Mutations in a minibinder against an Enterococcus acetyltransferase

The target is the [ribosomal protein bS18]-alanine N-acetyltransferase of Enterococcus: MNKLLNKEELPAKSEELLWQLAEASYQDGSPWTCEQFKQDLAAVDSHYLVLQPMEAFVSYRRVLDEAEIFNLAVLPEKKGQGLGKLLLQAVIQSCQSAGVERIFLEVRVRNFPAQALYLRMGFEIIGRRKNYYSHPQEDALIMEKKVRPASIK

The starting design is an 81-residue minibinder: MSKEYKELVAALSPESKAALADLLSVKDSDENAGEFADELNAKLTYYLSAHREGKFSLESIHSFAEFFLTRFSNFRNGENR

A model of the two together, with the target as the first chain:
């Protein structure tokens, strides 16, 4: 059984491993540099869930009543096995437990597999930003999931 | 402009202050910048109102503003990949 590690459980210099995984996972290479991962790991509001042994991860922030997902990466040879869904379910549950009401993300308009996953997880397209991405230049879809408050019954 | 808003802006990092100045300078001529500016204004208005009702700390709203402006700066520098 693969174990999910949070940010505080990661070994030193994990930014290089996260960057390598993202570089391999995204069609256009990692969205962030290794230094950006290092800086984000140090941020107070950032959260990471990493599927050992470094097969997949998600990075996100929770601030106030919102959260934003920045990276969702799965080793190419592990794609199509539900790992992205597993990570997103964990993010949604973490957000719900923390009182988050809305989760946002941006995704390249041509990244159909990611869009399909987000739609299945209950995200809805709420907007489009022209020429938002670079290398290559591409529009983004803005997607939102409303999170139900934790029930007390 | 509220006291809390002025305090928030004054507390921004130099990088975030520069990003805010850039945003305000291009918001009427760049459609994406206009959307960023509208979003920032709407969210800060809501959060500061909620803060006055005891819901969120100024420290957490400051963290939101820093993060938001970093996203805008990354967009402007072509660093959104």
């Amino acid at each position: 059984m693969n174990k999910l590690l949070n940010k505080e459980e990661l070994p030193a210099k994990s930014e290089e491993l996260l960057w390598q995984l993202a570089e391999a996972s995204y069609q256009d290479g990692s969205p962030w540099t290794c230094e950006q991962f290092k800086q984000d790991l140090a941020a107070v509001d950032s959260h990471y869930l990493v599927l050992q042994p470094m097969e997949a991860f998600v990075s996100y922030r929770r601030v106030l009543d919102e959260a934003e997902i920045f990276n969702l990466a799965v080793l190419p040879e592990k794609k199509g096995q539900g790992l992205g869904k597993l990570l997103l379910q964990a993010v949604i549950q973490s957000c719900q437990s923390a009182g988050v009401e809305r989760i946002f993300l941006e995704v390249r308009v041509r990244n159909f597999p990611a869009q399909a996953l987000y739609l299945r997880m209950g995200f809805e397209i709420i907007g489009r930003r022209k020429n938002y991405y670079s290398h290559p230049q591409e529009d983004a879809l803005i997607m939102e999931k409303k999170v139900r408050p934790a029930s007390i019954k | 402009m509220s006291k809390e808003y002025k305090e928030l802006v004054a507390a921004l990092s130099p990088e975030s202050k520069a990003a805010l100045a850039d945003l305000l300078s291009v918001k009427d001529s760049d459609e994406n910048a206009g959307e960023f500016a509208d979003e920032l204004n709407a969210k800060l208005t809501y959060y500061l109102s909620a803060h006055r009702e005891g819901k969120f700390s100024l420290e957490s709203i400051h963290s939101f503003a820093e993060f938001f402006l970093t996203r805008f700066s990354n967009f402007r520098n072509g660093e959104n990949r």

The target site includes a nonpolar patch at Val63 and Leu64, the acidic Asp45, Asp65, Glu66 and Glu68, and the basic Arg61 and Arg129. Trp32, Phe70 and a loop carrying Tyr132 add aromatic surface. All structures and binding effects here are computed rather than measured. Each trial is compared with its parent, the best design up to that point.

Trial 1. What does phenylalanine in place of Lys43, in binder helix 3, do?

Prediction: It is expected to hurt greatly, and the parent stays. Lys43 forms a salt bridge with target Glu66, which an uncharged ring cannot do. The variant has no reliably modelled placement, so its contacts are unknown.

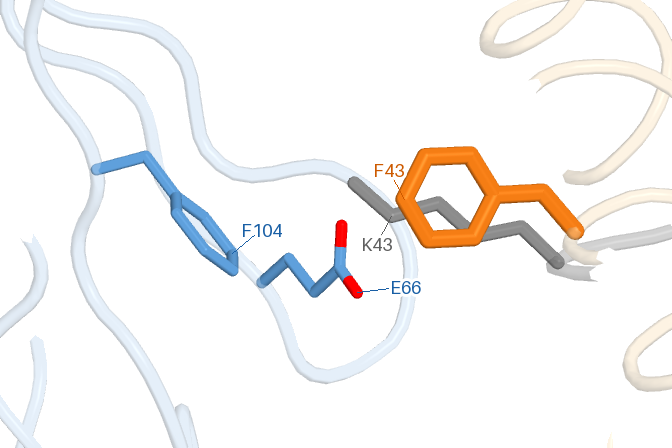
Phenylalanine (orange) in place of binder Lys43 (gray), with target Glu66 and Phe104 (blue). The close-ups each come from a single predicted structure, whose polar contacts are dashed; only those that persist from model to model count as bonds in the text.

Trial 2. What follows from lysine in place of Glu66 in binder helix 4, with arginine in place of Glu79 in its tail?

Prediction: Predicted affinity is essentially unchanged, and neither mutation is kept. Binder position 66 has no lasting contact with either side chain, and position 79 only grazes target Pro31 and Gln36 after the change, much as before. Both charge reversals are probably too peripheral to matter.

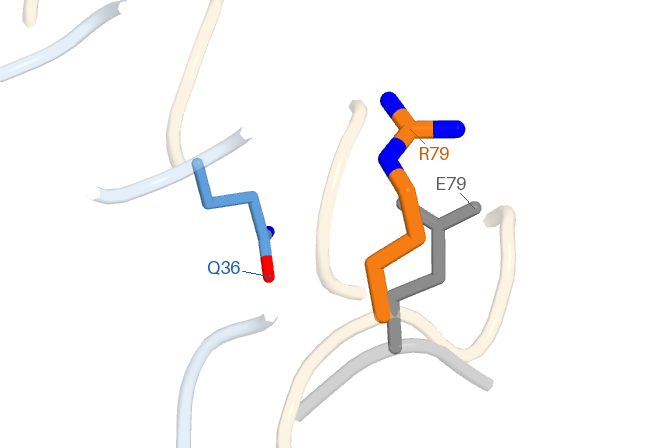
Arginine in place of binder Glu79, with target Gln36.

Trial 3. How does the binder fare with tyrosine in place of Phe36 and asparagine in place of Lys43, both in helix 3?

Prediction: The pair is predicted to destabilize the complex and is dropped. Tyr36 still rests against target Arg129 but loses Tyr132, while the short, neutral Asn43 gives up the salt bridge to target Glu66. Binder Tyr46 also loses its hydrogen bond to target Asp65. Either mutation could be responsible.

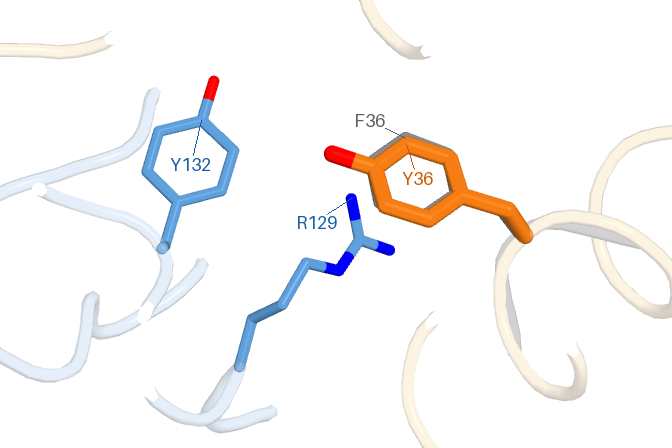
Tyrosine in place of binder Phe36, with target Arg129 and Tyr132.

Trial 4. What is the effect of isoleucine in place of Ser60, in binder helix 4?

Prediction: Predicted affinity is much higher, and this variant becomes the parent. Serine only brushes target Val63 and Leu64, whereas isoleucine packs against Val63, plausibly burying more nonpolar surface. Other contacts shift too: binder Glu35 gains a salt bridge to target Arg129, and binder Tyr46 meets target Leu64 as binder Ile61 and Phe64 leave it.

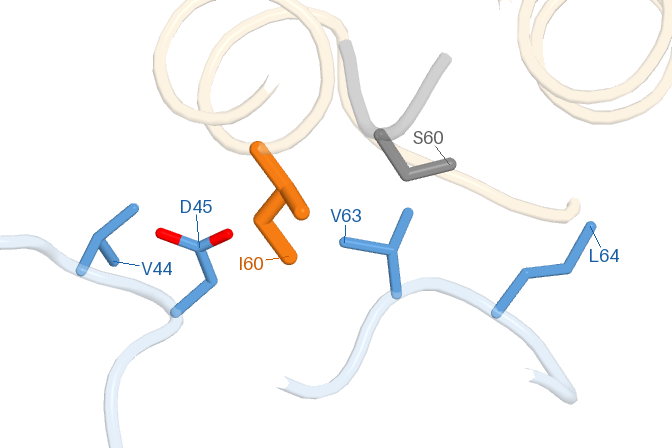
Isoleucine in place of binder Ser60, with target Val44, Asp45, Val63 and Leu64.

Trial 5. What happens with serine in place of Phe67, in binder helix 4?

Prediction: The mutation is expected to hurt and is not kept. The phenyl ring lies against target Trp32, Arg61 and Phe70, while serine scarcely reaches the latter two. The lost packing probably outweighs new hydrogen bonds from binder Asn80 to target Tyr132 and Ser134.

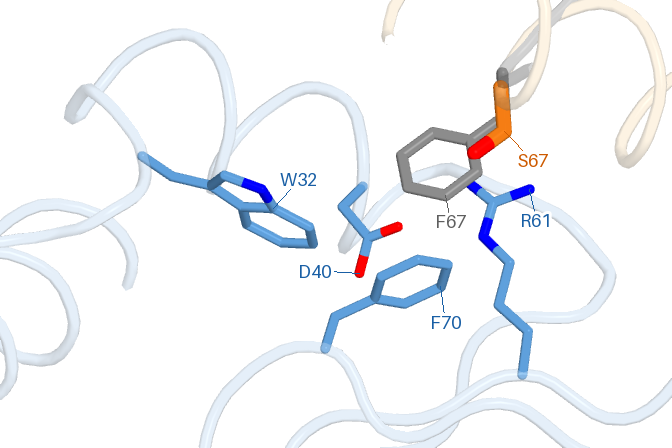
Serine in place of binder Phe67, with target Trp32, Asp40, Arg61 and Phe70.

Trial 6. What if serine in place of Phe67 comes with histidine in place of Asn80, in the binder's tail?

Prediction: Predicted affinity is lower than the parent's, so both are discarded. His80 keeps the backbone pairing with target Ser134 and adds packing against Tyr133, but Ser67 loses target Trp32 and Phe70. Whatever histidine offers does not appear to make up for the missing ring.

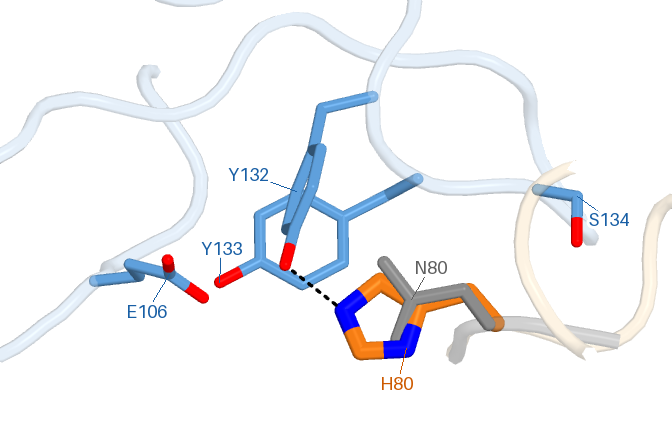
Histidine in place of binder Asn80, with target Glu106, Tyr132, Tyr133 and Ser134.

Trial 7. What does tyrosine in place of Phe75, in binder helix 4, do?

Prediction: It is predicted to destabilize the complex severely, and Phe75 stays. The original ring sits against target Tyr132. There may be no room or partner for an added hydroxyl, but the variant cannot be positioned with confidence, so its contacts cannot confirm this.

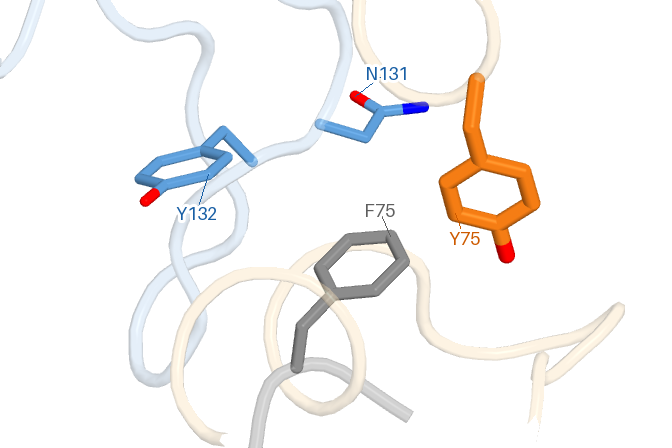
Tyrosine in place of binder Phe75, laid onto the parent's pose, with target Asn131 and Tyr132.

Trial 8. How does lysine in place of Phe36, in binder helix 3, compare?

Prediction: Predicted affinity is far lower, and the parent stands. Phe36 packs against target Tyr132. Lysine loses that contact and brings a positive charge close to target Arg129, so repulsion likely compounds the loss of aromatic packing.

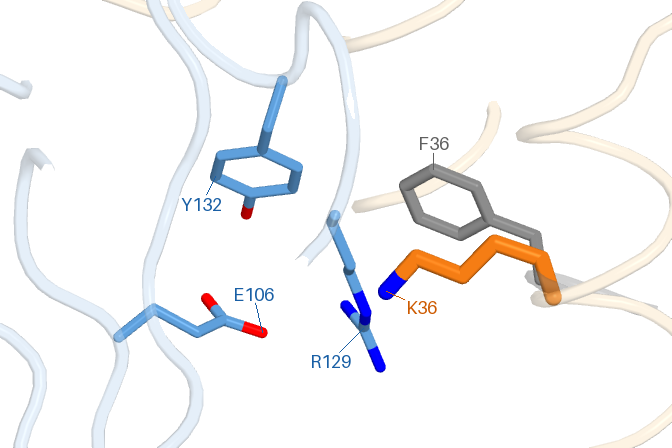
Lysine in place of binder Phe36, with target Glu106, Arg129 and Tyr132.

Trial 9. What comes of asparagine in place of Lys43 in binder helix 3, with tyrosine in place of Ser63 in helix 4?

Prediction: Together they are expected to hurt badly, and neither carries forward. In the parent, Lys43 pairs with target Glu66, and Ser63 hydrogen-bonds to target Asp45 and Arg61. Lost charge or added bulk could each be the cause, but no dependable arrangement emerges for the variant.

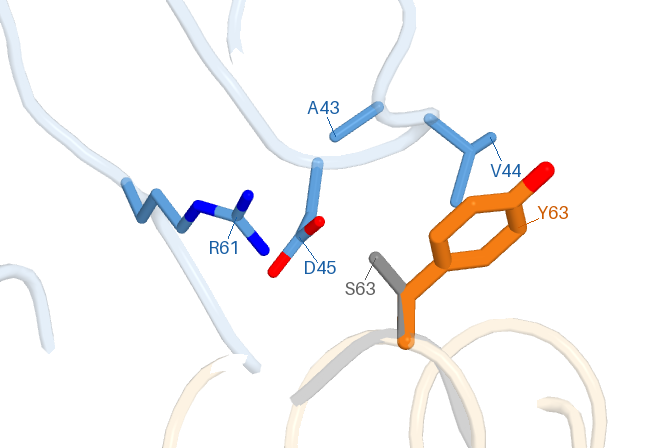
Tyrosine in place of binder Ser63, laid onto the parent's pose, with target Ala43, Val44, Asp45 and Arg61.

Trial 10. What happens with arginine in place of Tyr46, in binder helix 3?

Prediction: Arginine is predicted to stabilize the complex and joins the parent. Tyrosine lies against target Leu64 and Asp65 and hydrogen-bonds to the latter. Arginine forms salt bridges with target Asp65 and Glu66, suggesting that a long, positive side chain better suits this acidic stretch.

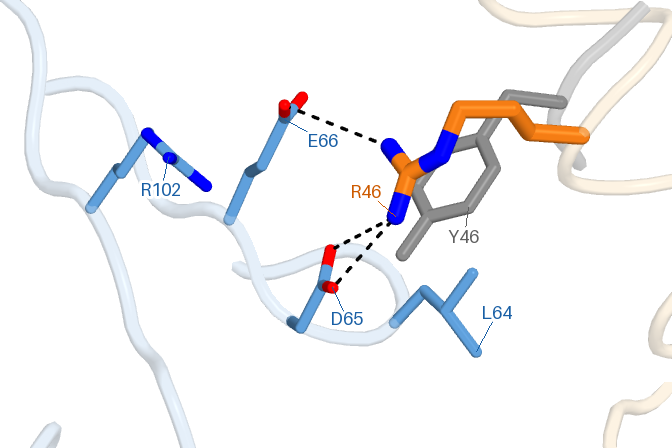
Arginine in place of binder Tyr46, with target Leu64, Asp65, Glu66 and Arg102.

Trial 11. What follows from leucine in place of Phe56, in a binder loop, with glutamate in place of Phe64 in helix 4?

Prediction: The pair is expected to help, and both carry forward. Leu56 covers target Val63 and Leu64 as phenylalanine does. Glu64 retains the contact with target Val63 and adds a salt bridge to Arg61, though it sits near the like-charged Asp45. The bridge may contribute, but neither mutation is tested alone.

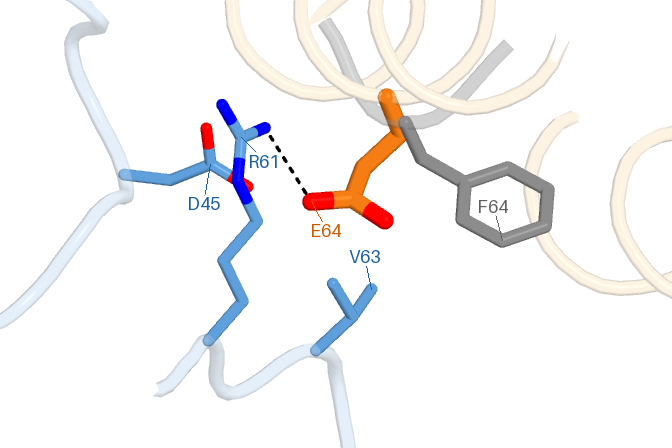
Glutamate in place of binder Phe64, with target Asp45, Arg61 and Val63.

Trial 12. What is the effect of lysine in place of Arg81, at the binder's C-terminus?

Prediction: Predicted affinity stays about level, and Arg81 remains. Both residues hydrogen-bond to the backbone of target Asp28, touch His135 and reach Arg108 through their own backbone. Lysine adds contact with target Pro31, but the two seem to do much the same job.

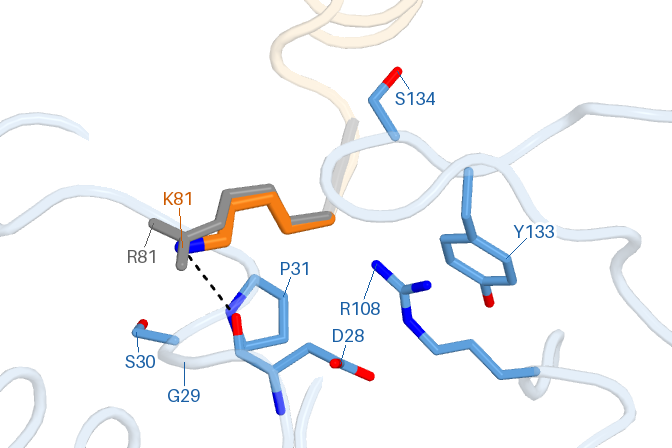
Lysine in place of binder Arg81, with target residues including Asp28, Pro31 and Arg108.

Trial 13. How does the binder fare with phenylalanine in place of loop residue Leu56 and arginine in place of tail residue Asn80?

Prediction: The combination is predicted to destabilize the complex and is set aside. Phe56 meets the same target residues as leucine, Val63 and Leu64. Arg80 keeps contact with target Tyr132 and Ser134, adding Tyr133 and a salt bridge to Glu106. These contacts do not explain the decline.

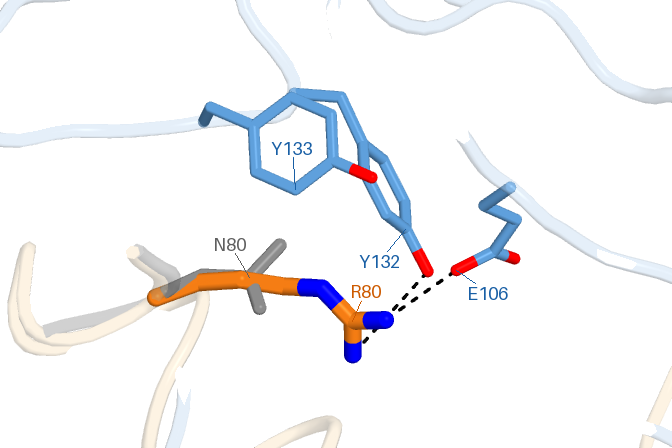
Arginine in place of binder Asn80, with target Glu106, Tyr132 and Tyr133.

Trial 14. What about tryptophan in place of Glu64 in binder helix 4, with histidine in place of Asn80 in the tail?

Prediction: The pair is expected to make little difference, so the parent stays. Trp64 keeps target Val63 while shedding both the Arg61 salt bridge and the like-charge contact with Asp45. His80 adds target Tyr133, and binder Ile60 regains target Val63. Gains and losses may cancel.

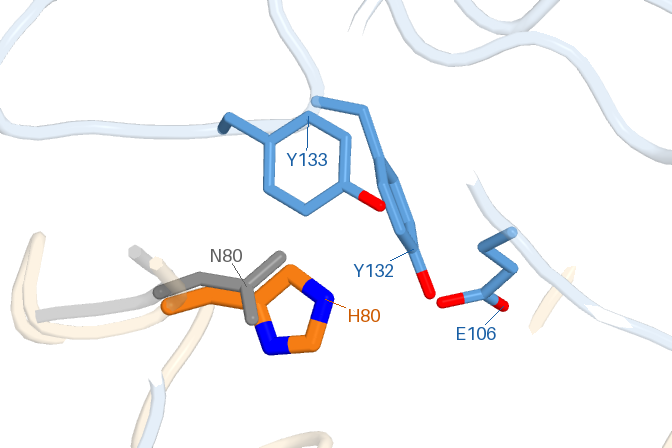
Histidine in place of binder Asn80, with target Glu106, Tyr132 and Tyr133.

Trial 15. What does arginine in place of Glu64, in binder helix 4, do?

Prediction: Predicted affinity is much lower, and Glu64 is retained. Arginine finds a salt bridge with target Glu68 but abandons Arg61, Asp45 and Val63. Phenylalanine, glutamate and tryptophan all pack against Val63 from this position, so losing that contact, perhaps through repulsion from Arg61, is a plausible cause.

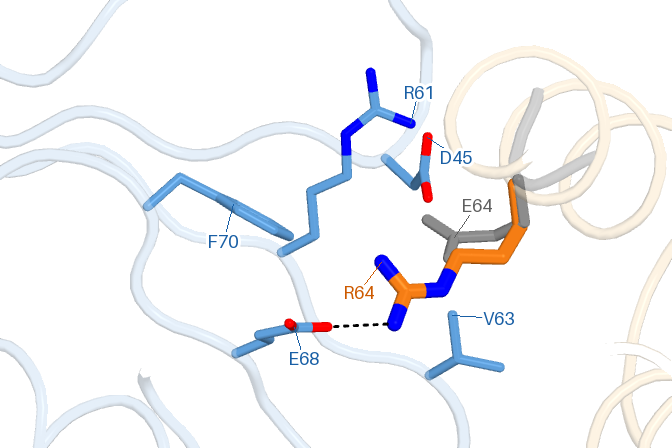
Arginine in place of binder Glu64, with target Asp45, Arg61, Val63, Glu68 and Phe70.

Trial 16. How does lysine in place of Phe67, in binder helix 4, compare?

Prediction: Lysine is expected to hurt and is not adopted. It still reaches target Trp32, Arg61 and Phe70 and gains a salt bridge to Asp40, but its charge lies near that of Arg61. Taken with the serine variants, this suggests that the spot prefers a large, uncharged ring.

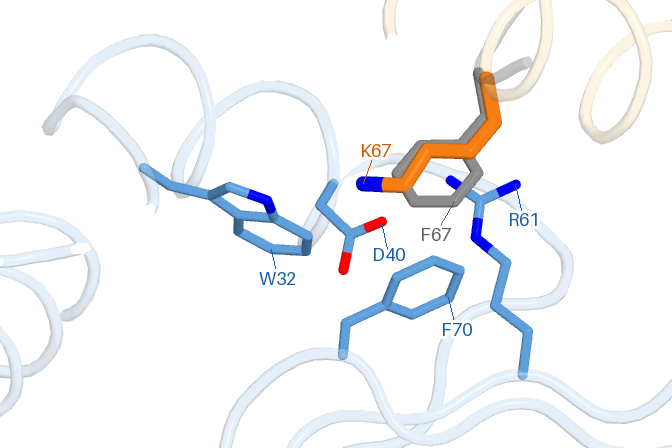
Lysine in place of binder Phe67, with target Trp32, Asp40, Arg61 and Phe70.

The best design overall comes from trial 11, with a confidently modelled interface and a predicted affinity far above the start's. It carries arginine in place of Tyr46, leucine in place of Phe56, isoleucine in place of Ser60 and glutamate in place of Phe64.

Its sequence is: MSKEYKELVAALSPESKAALADLLSVKDSDENAGEFADELNAKLTRYLSAHREGKLSLEIIHSEAEFFLTRFSNFRNGENR

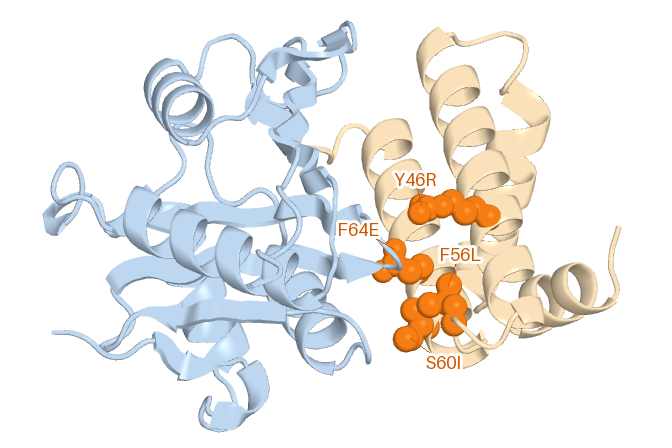
The final complex, with the target pale blue, the binder pale orange and side chains that differ from the start as orange spheres.

For this target, the predictions favor phenylalanine at binder positions 36 and 75, against target Tyr132, and at 67, against target Trp32, Arg61 and Phe70. They favor nonpolar side chains at 56 and 60, near target Val63 and Leu64. Isoleucine at 60 gives the largest predicted gain, although it ends up against target Asp45.

Around this packing, they favor positive residues at binder 43 and 46, facing target Asp65, Glu66 and Glu68. The best design also keeps a small hydrogen-bonding serine at 63 and has glutamate at 64, where tryptophan does about as well alongside His80. Binder positions 66, 79 and 81 tolerate the mutations tried.

The predictions argue against positive charge at binder 36, 64 or 67, a small residue at 67, phenylalanine at 43 and tyrosine at 75. A new salt bridge alone does not ensure higher predicted affinity, so it should be weighed against the packing it displaces and the charges nearby.